# Editing a nanobody against a DUF1653 domain-containing protein

The target, a DUF1653 domain-containing protein from Bacteria candidate phyla: MSMKLGKYQHYKGEFYEVIGIAKHSETLEELIVYRALYDSEEFGENALWVRPKQMFLENVTIDGKDVPRFKYVE

The starting nanobody binder, numbered sequentially along its chain: QVQLQESGGGLVQPGGSLRLSCSASGSTSGLRVMGWYRQALGKQRELVANINRGGNTYYIDSVKGRFTISRDNAKNMVYLQMNSLKPEDTAVYFCNAVVLVSPRIHDFDQYWGQGTQVTVSS

Predicted starting complex, target first:
Amino acid sequence: MSMKLGKYQHYKGEFYEVIGIAKHSETLEELIVYRALYDSEEFGENALWVRPKQMFLENVTIDGKDVPRFKYVE
Amino acid sequence: QVQLQESGGGLVQPGGSLRLSCSASGSTSGLRVMGWYRQALGKQRELVANINRGGNTYYIDSVKGRFTISRDNAKNMVYLQMNSLKPEDTAVYFCNAVVLVSPRIHDFDQYWGQGTQVTVSS
Repeated sequence: MSMKLGKYQHYKGEFYEVIGIAKHSETLEELIVYRALYDSEEFGENALWVRPKQMFLENVTIDGKDVPRFKYVE
Repeated sequence: QVQLQESGGGLVQPGGSLRLSCSASGSTSGLRVMGWYRQALGKQRELVANINRGGNTYYIDSVKGRFTISRDNAKNMVYLQMNSLKPEDTAVYFCNAVVLVSPRIHDFDQYWGQGTQVTVSS
């Protein structure tokens, strides 16, 4: 595991808790397991999410600047 | 559709304190994240701190331990308590709000206040 667990902020401003790194049982792809630190009508309280590790750690381009999709907070 | 009104700026001596306030009005049901940016003369606007409805916060390193952001969700207010102020904190401070427009497409808008001047000088 080469990334920190804990609180991250998405580039759109909301906060998430990374609680672990899982492997997809059939493909062996690493998936970041993270929980929303907010509630939403569509997905409920503190929804649990997964996404490929590469996508979690990549930069995105916003207004011509490369920024992390998620930045570590603590 | 969201109007932001800042207050609390002013002139203060090094080591002093100020408390900024920002009130959000209008279509506020989708308010997610509120915060403060600042722009010093000749510099780009930079994030200072922000906070979501649940009280999760982010601060830039240069203000950690000196500034505290908080919000009152019922009043749609966000506050920035600025302690141990330094001349390098001199800037126009802008309130910012991020509002969810449509949950189906995760469409967000940003709104900005007009800014309040903070000057730290002896």

All structures and binding effects here are computational predictions, not experimental measurements.

## Step 1: N52T, T57I, P103K

The predicted effect of the binder edits N52T, T57I and P103K was a decrease in binding. In CDR2, N52 had hydrogen-bonded to target E14 and the backbone of target L37, and rested against target F15. T57 and P103 had only grazed the target. The variant had no reliable pose, perhaps because the shorter, branched threonine could not reproduce asparagine's bonds. The starting design stayed.

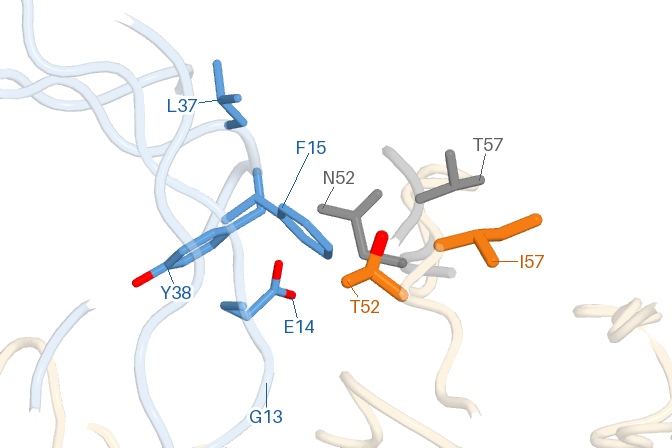
N52T and T57I near target E14, F15 and L37, with old side chains gray, new ones orange and target residues blue. Here and below, any dashes link polar atoms that lie close in one sampled model; a bond that most other predictions lack is treated as absent in the text.

## Step 2: V33P, V101L, P103K

There was reason to expect that V33P, V101L and P103K would weaken binding. In CDR1, P33 kept valine's contact with target G13 and added target E14. In CDR3, K103 lay against target E42, I105 reached target W49, and position 101 still had no lasting contact. These gains do not explain the decline, and the edits were dropped.

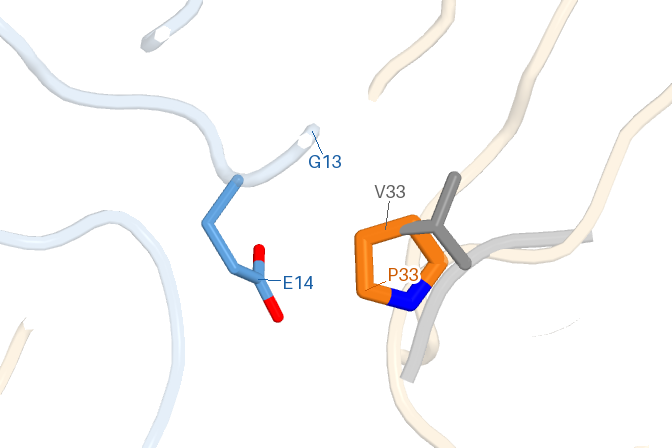
V33P beside target G13 and E14.

## Step 3: R32H, L100K, P103K

Introducing R32H, L100K and P103K gave tighter predicted binding. R32 had hydrogen-bonded to the backbone of target D39. H32 instead bonded to target E14 and packed against it and target Y38, a setting that plausibly suits a compact polar ring. K103 met the acidic target E42, while position 100 stayed out of contact.

Elsewhere, binder I105 gained target F43 and W49, binder F108 gained target E14, and binder V33 left target G13. No edit could be credited alone, and all three entered the best design so far.

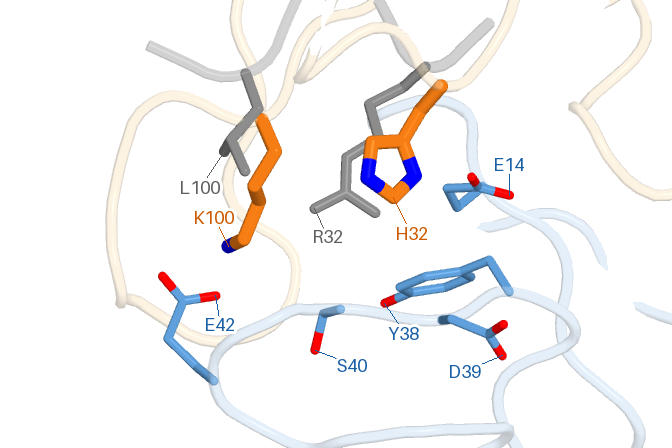
R32H and L100K with target E14, Y38, D39 and E42.

## Step 4: H32Y, Y58W, S102Y

With H32Y, Y58W and S102Y, the binder was predicted to hold the target much more loosely. No dependable pose emerged. H32 had bonded to target E14, and Y58 in CDR2 had lain against target F15 and K71, so larger rings may have crowded either site. S102 had made no regular contact. The step 3 design remained.

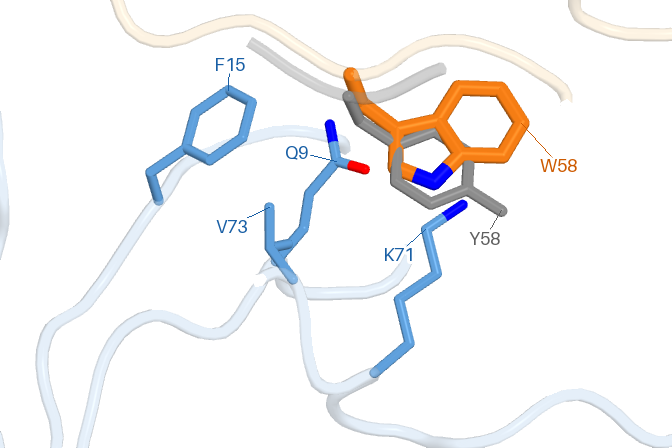
Y58W with target Q9, F15, K71 and V73.

## Step 5: V98R, K100G, I105P

The CDR3 edits V98R, K100G and I105P improved modelled binding. V98 had only brushed target K12, whereas the longer R98 packed against it and hydrogen-bonded to its backbone, which can accept a bond despite the positive side chain. P105 kept isoleucine's contacts with target F43 and W49, and may have stiffened the loop. G100, like the lysine, had no lasting contact.

Binder V33 also regained target G13, and the backbone of binder K103 bonded to target E42. This became the best design so far.

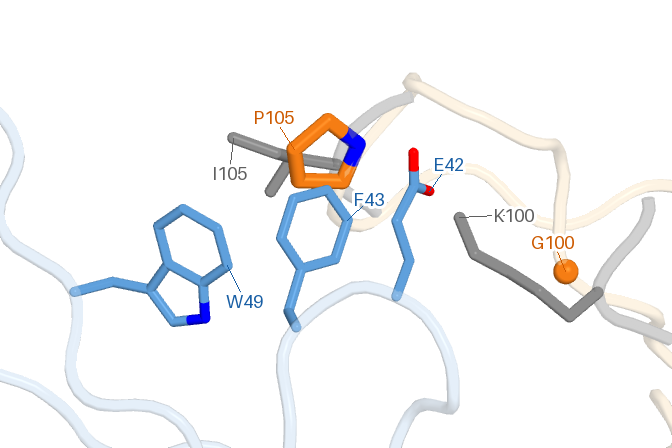
I105P and K100G with target E42, F43 and W49.

## Step 6: N52T, Y58W, D107T

After N52T, Y58W and D107T, the complex was expected to form far less readily. The model could not place the binder with confidence. The edits disturbed N52's hydrogen bonds, Y58's fit against target F15, K71 and V73, and a salt bridge from D107 in CDR3 to target K12, which neutral threonine cannot make. Any of these could have mattered, and none of the edits was kept.

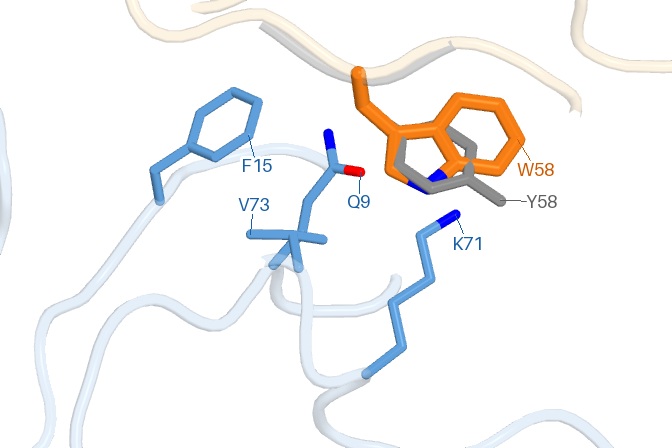
Y58W, laid onto the earlier design's pose, near target F15, K71 and V73.

## Step 7: V33P, R98V, D107R

For V33P, R98V and D107R, the computed change in binding was a large decrease. P33 preserved the packing on target G13 and E14, but V98 hardly reached target K12, and R107 lost the salt bridge and all lasting contact. Binder F108 moved from target Y38 to K12, and binder H106 left target H10. Losing both polar links to target K12 was a likely cause. The step 5 design stood.

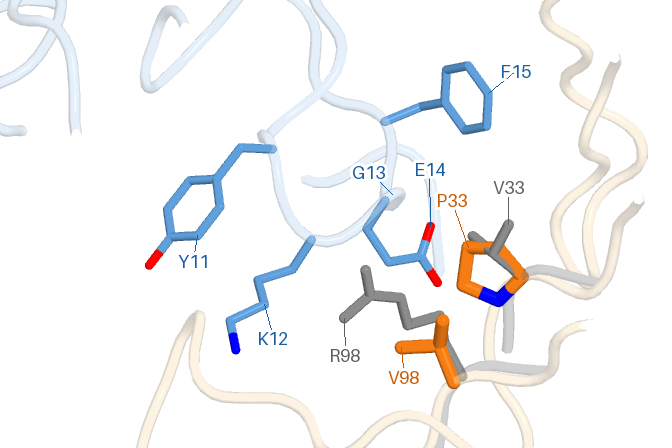
V33P and R98V beside target K12, G13 and E14.

## Step 8: N52F, Y58R, P105N

The prediction for N52F, Y58R and P105N was much weaker binding. No trustworthy pose remained to inspect. Phenylalanine cannot supply N52's side-chain hydrogen bonds, arginine put a positive charge where Y58 had met target K71, and asparagine offered a polar group to the aromatic target F43 and W49. Each was a plausible mismatch, and the variant was discarded.

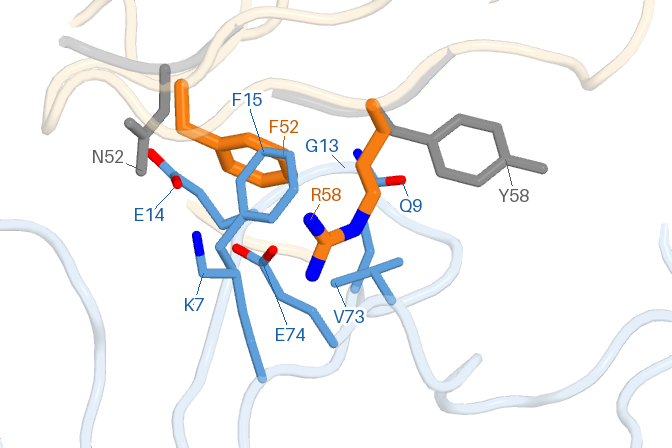
N52F and Y58R, laid onto the earlier design's pose, near target Q9, E14, F15 and V73.

## Step 9: T57N, G100K, V101T

Bringing in T57N, G100K and V101T tightened predicted binding. N57 skimmed target F15 just as threonine had. K100 came lightly against target E42, while T101 lost valine's faint contact there. Binder K103 traded its backbone bond to target E42 for packing, and binder V33 left target G13.

Extra positive charge near a glutamate may have helped, but these small shifts do not clearly explain the gain. The variant became the best design so far.

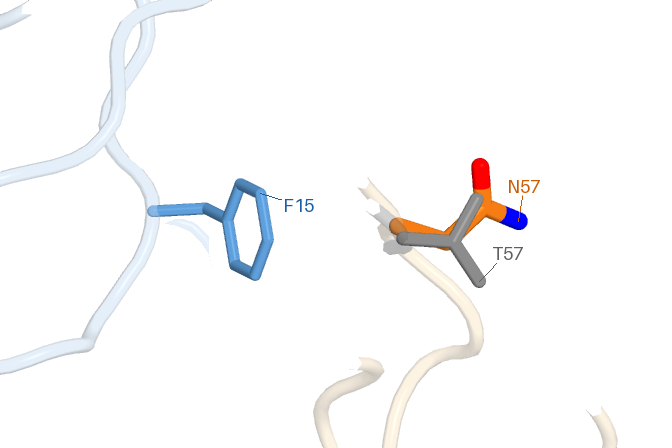
T57N beside target F15.

## Step 10: N52E, R98F, D107K

Once given N52E, R98F and D107K, the binder was expected to bind far more loosely. Its pose was uncertain. E52 would bring a negative charge toward target E14, and K107 would turn the attraction to target K12 into repulsion. F98 also replaced the arginine that had lain along that lysine. The step 9 design was retained.

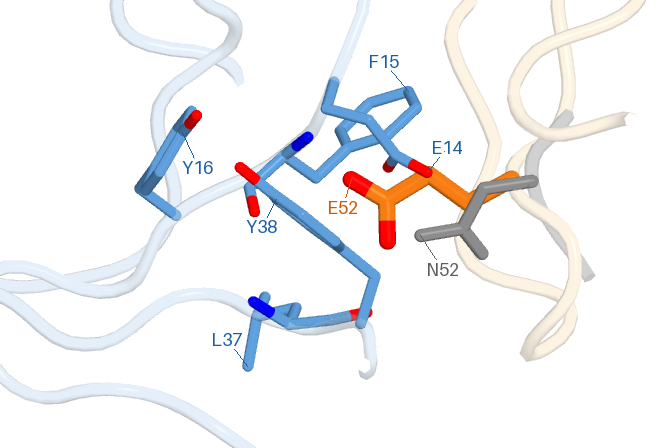
N52E, laid onto the earlier design's pose, near target E14, F15 and L37.

## Step 11: N56M, Y58S, H106W

Modelled binding was severely compromised by N56M, Y58S and H106W. In CDR2, M56 still packed on target K7, F15 and L37 but lost asparagine's hydrogen bond to K7. The small S58 gained a bond to target Q9 and lost target K71.

In CDR3, H106 had nestled among target H10, Y16, Y34, W49 and F70, hydrogen-bonding to Y34. W106 touched only H10, suggesting that it was too bulky for this aromatic pocket. Binder K103 also left target E42. The edits were not carried forward.

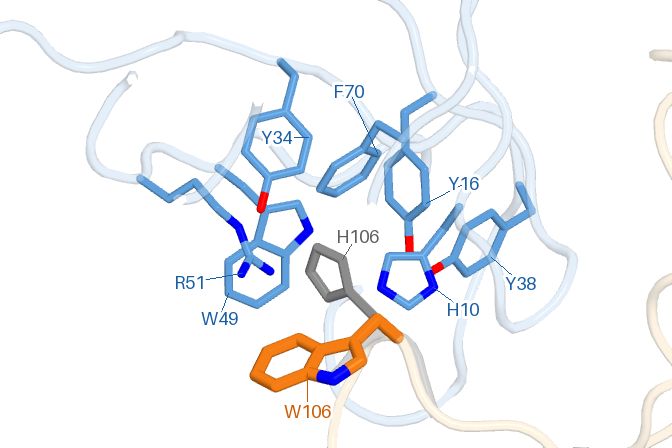
H106W with target H10, Y16, Y34, W49 and F70.

## Step 12: N50H, N52D, N57D

With the CDR2 edits N50H, N52D and N57D, the complex was predicted to form much less readily. No convincing pose was found. Aspartate resembles N52 in shape but lacks its hydrogen-bond donor and could repel target E14. H50 may have upset asparagine's bond to target Q9, while N57 had made little contact to lose. The best design so far was unchanged.

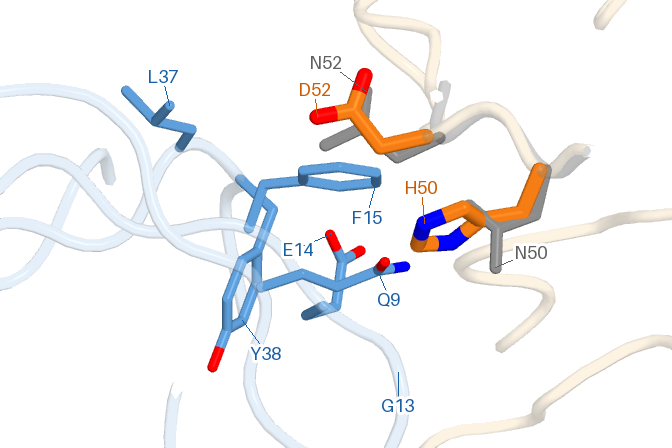
N52D and N50H, laid onto the earlier design's pose, near target Q9, E14 and L37.

## Step 13: V33E, R98N, D107W

The computed result of V33E, R98N and D107W was a steep fall in binding. The pose shifted. E33 made a backbone bond to target E14 and touched target F15, but set two negative charges close together. N98 left target K12 to bond with target G13 and E14, and W107 packed on K12 without a salt bridge.

Binder H32 lost target E14, and binder Y37 replaced N50 in bonding to target Q9. The new contacts apparently could not offset the poorer charge pairing, and the variant was set aside.

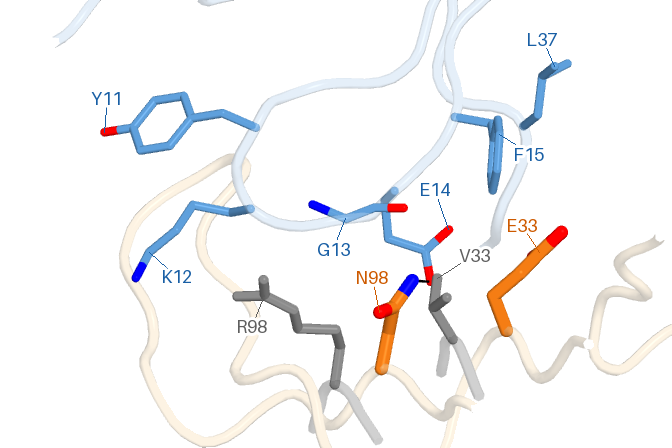
R98N and V33E with target K12, G13, E14 and F15.

## Step 14: H32R, N56T, P105S

H32R, N56T and P105S were expected to make binding far weaker. R32 formed a salt bridge with target E14 and kept target Y38. However, T56 lost the hydrogen bond to target K7 and the contact with target L37, and S105 came away from target F43 and W49.

Binder H106 also lost target H10 and Y16, and binder K103 lost target E42, suggesting a loosened CDR3. New contacts from binder N57 to target K7 and binder F108 to target K12 did not compensate. The step 9 design stayed.

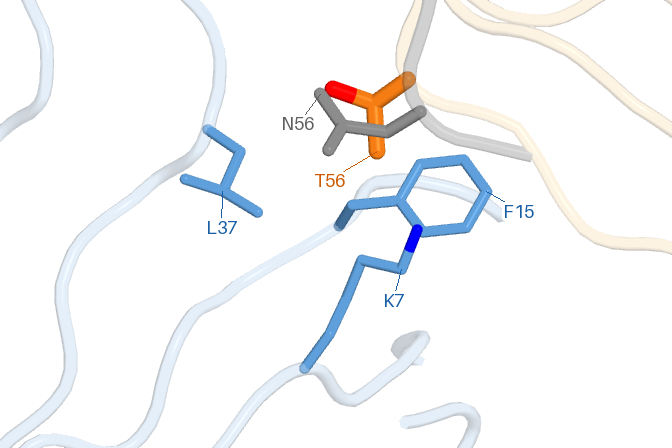
N56T with target K7, F15 and L37.

## Step 15: N50D, N52R, N57L

Introducing N50D, N52R and N57L led to much looser predicted binding. The binder could not be placed reliably. Arginine might seem a good partner for target E14, but it may be too long for the site where N52 also bonded to the backbone of target L37. D50 altered the partner of target Q9, and L57 changed a marginal contact. None was adopted.

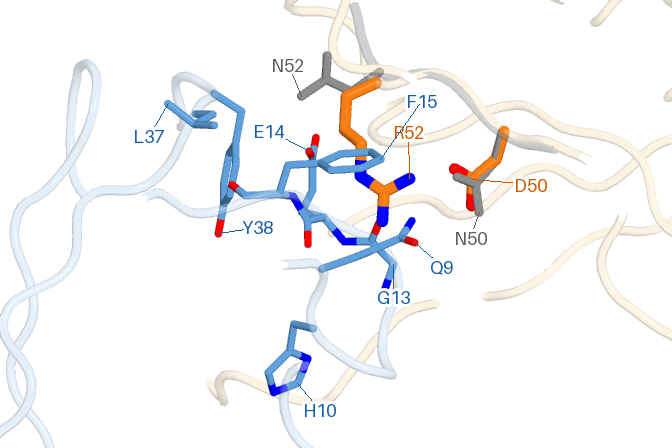
N52R and N50D, laid onto the earlier design's pose, near target Q9, E14 and L37.

## Step 16: H32D, N57Y, P105I

Carrying H32D, N57Y and P105I, the binder held the target far more loosely in the prediction. Its pose was unresolved. Isoleucine at 105 had packed well on target F43 and W49 in step 3, so suspicion fell more on D32, an acid facing target E14. Added bulk at position 57 could also have contributed. The edits were dropped.

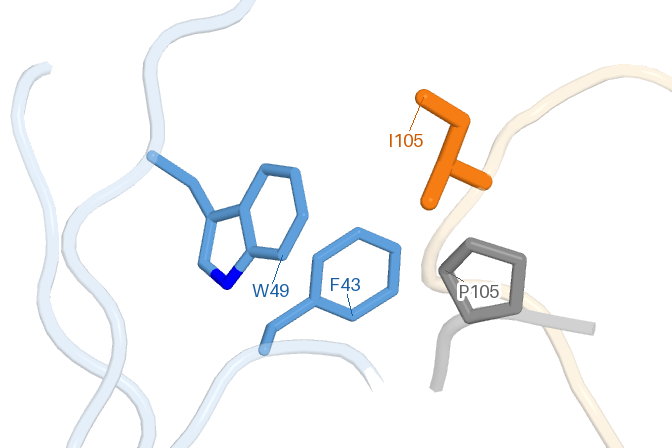
P105I beside target F43 and W49.

## Step 17: V33I, R98D, P105F

V33I, R98D and P105F greatly impaired computed binding. There was no credible pose. I33 added bulk against target E14, and F105 added more against target F43 and W49. D98 might have attracted target K12, but it was probably too short to copy arginine's packing. The causes could not be separated, and the variant was not kept.

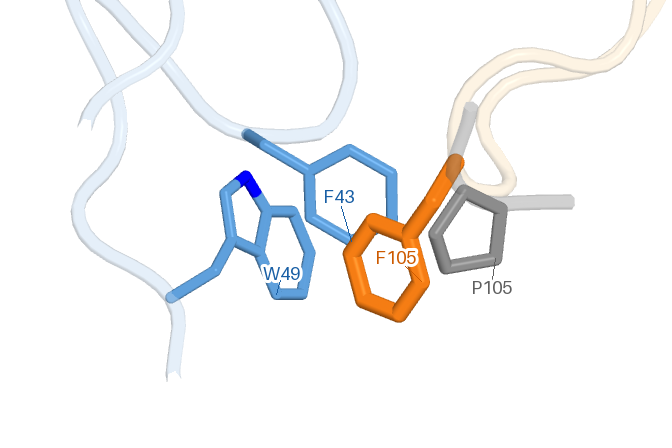
P105F, laid onto the earlier design's pose, beside target F43 and W49.

## The resulting design

The step 9 design was the best overall, with a confidently modelled interface and far better predicted binding than the start. It carried R32H, T57N, V98R, L100K, V101T, P103K and I105P.

Its sequence: QVQLQESGGGLVQPGGSLRLSCSASGSTSGLHVMGWYRQALGKQRELVANINRGGNNYYIDSVKGRFTISRDNAKNMVYLQMNSLKPEDTAVYFCNARVKTSKRPHDFDQYWGQGTQVTVSS

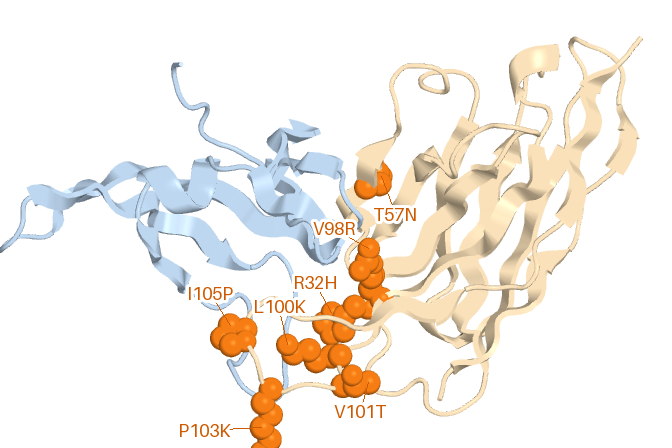
The whole final complex, with the target pale blue, the binder pale orange and side chains that differ from the start as orange spheres.

## What the target wants

Because edits came in groups, these preferences are inferences. In CDR2, the predictions favor small, neutral hydrogen-bonding side chains: N50 for target Q9, N52 for target E14 and the L37 backbone, and N56 for target K7. Every variant that replaced N52 lacked a reliable pose. Y58 supplies a suitably sized ring for target F15, K71 and V73, and in CDR1, H32 and a small V33 fit against target E14.

In CDR3, the predictions favor a long R98 and an acidic D107 around target K12, and a compact nonpolar residue at 105, such as proline, against target F43 and W49. They also favor H106 in the aromatic pocket, F108 on target E14 and Y38, and possibly lysines near target E42.

They argue against acids facing target E14, positive charge at binder position 107, polar residues at 105, and larger rings at 32, 58 or 106.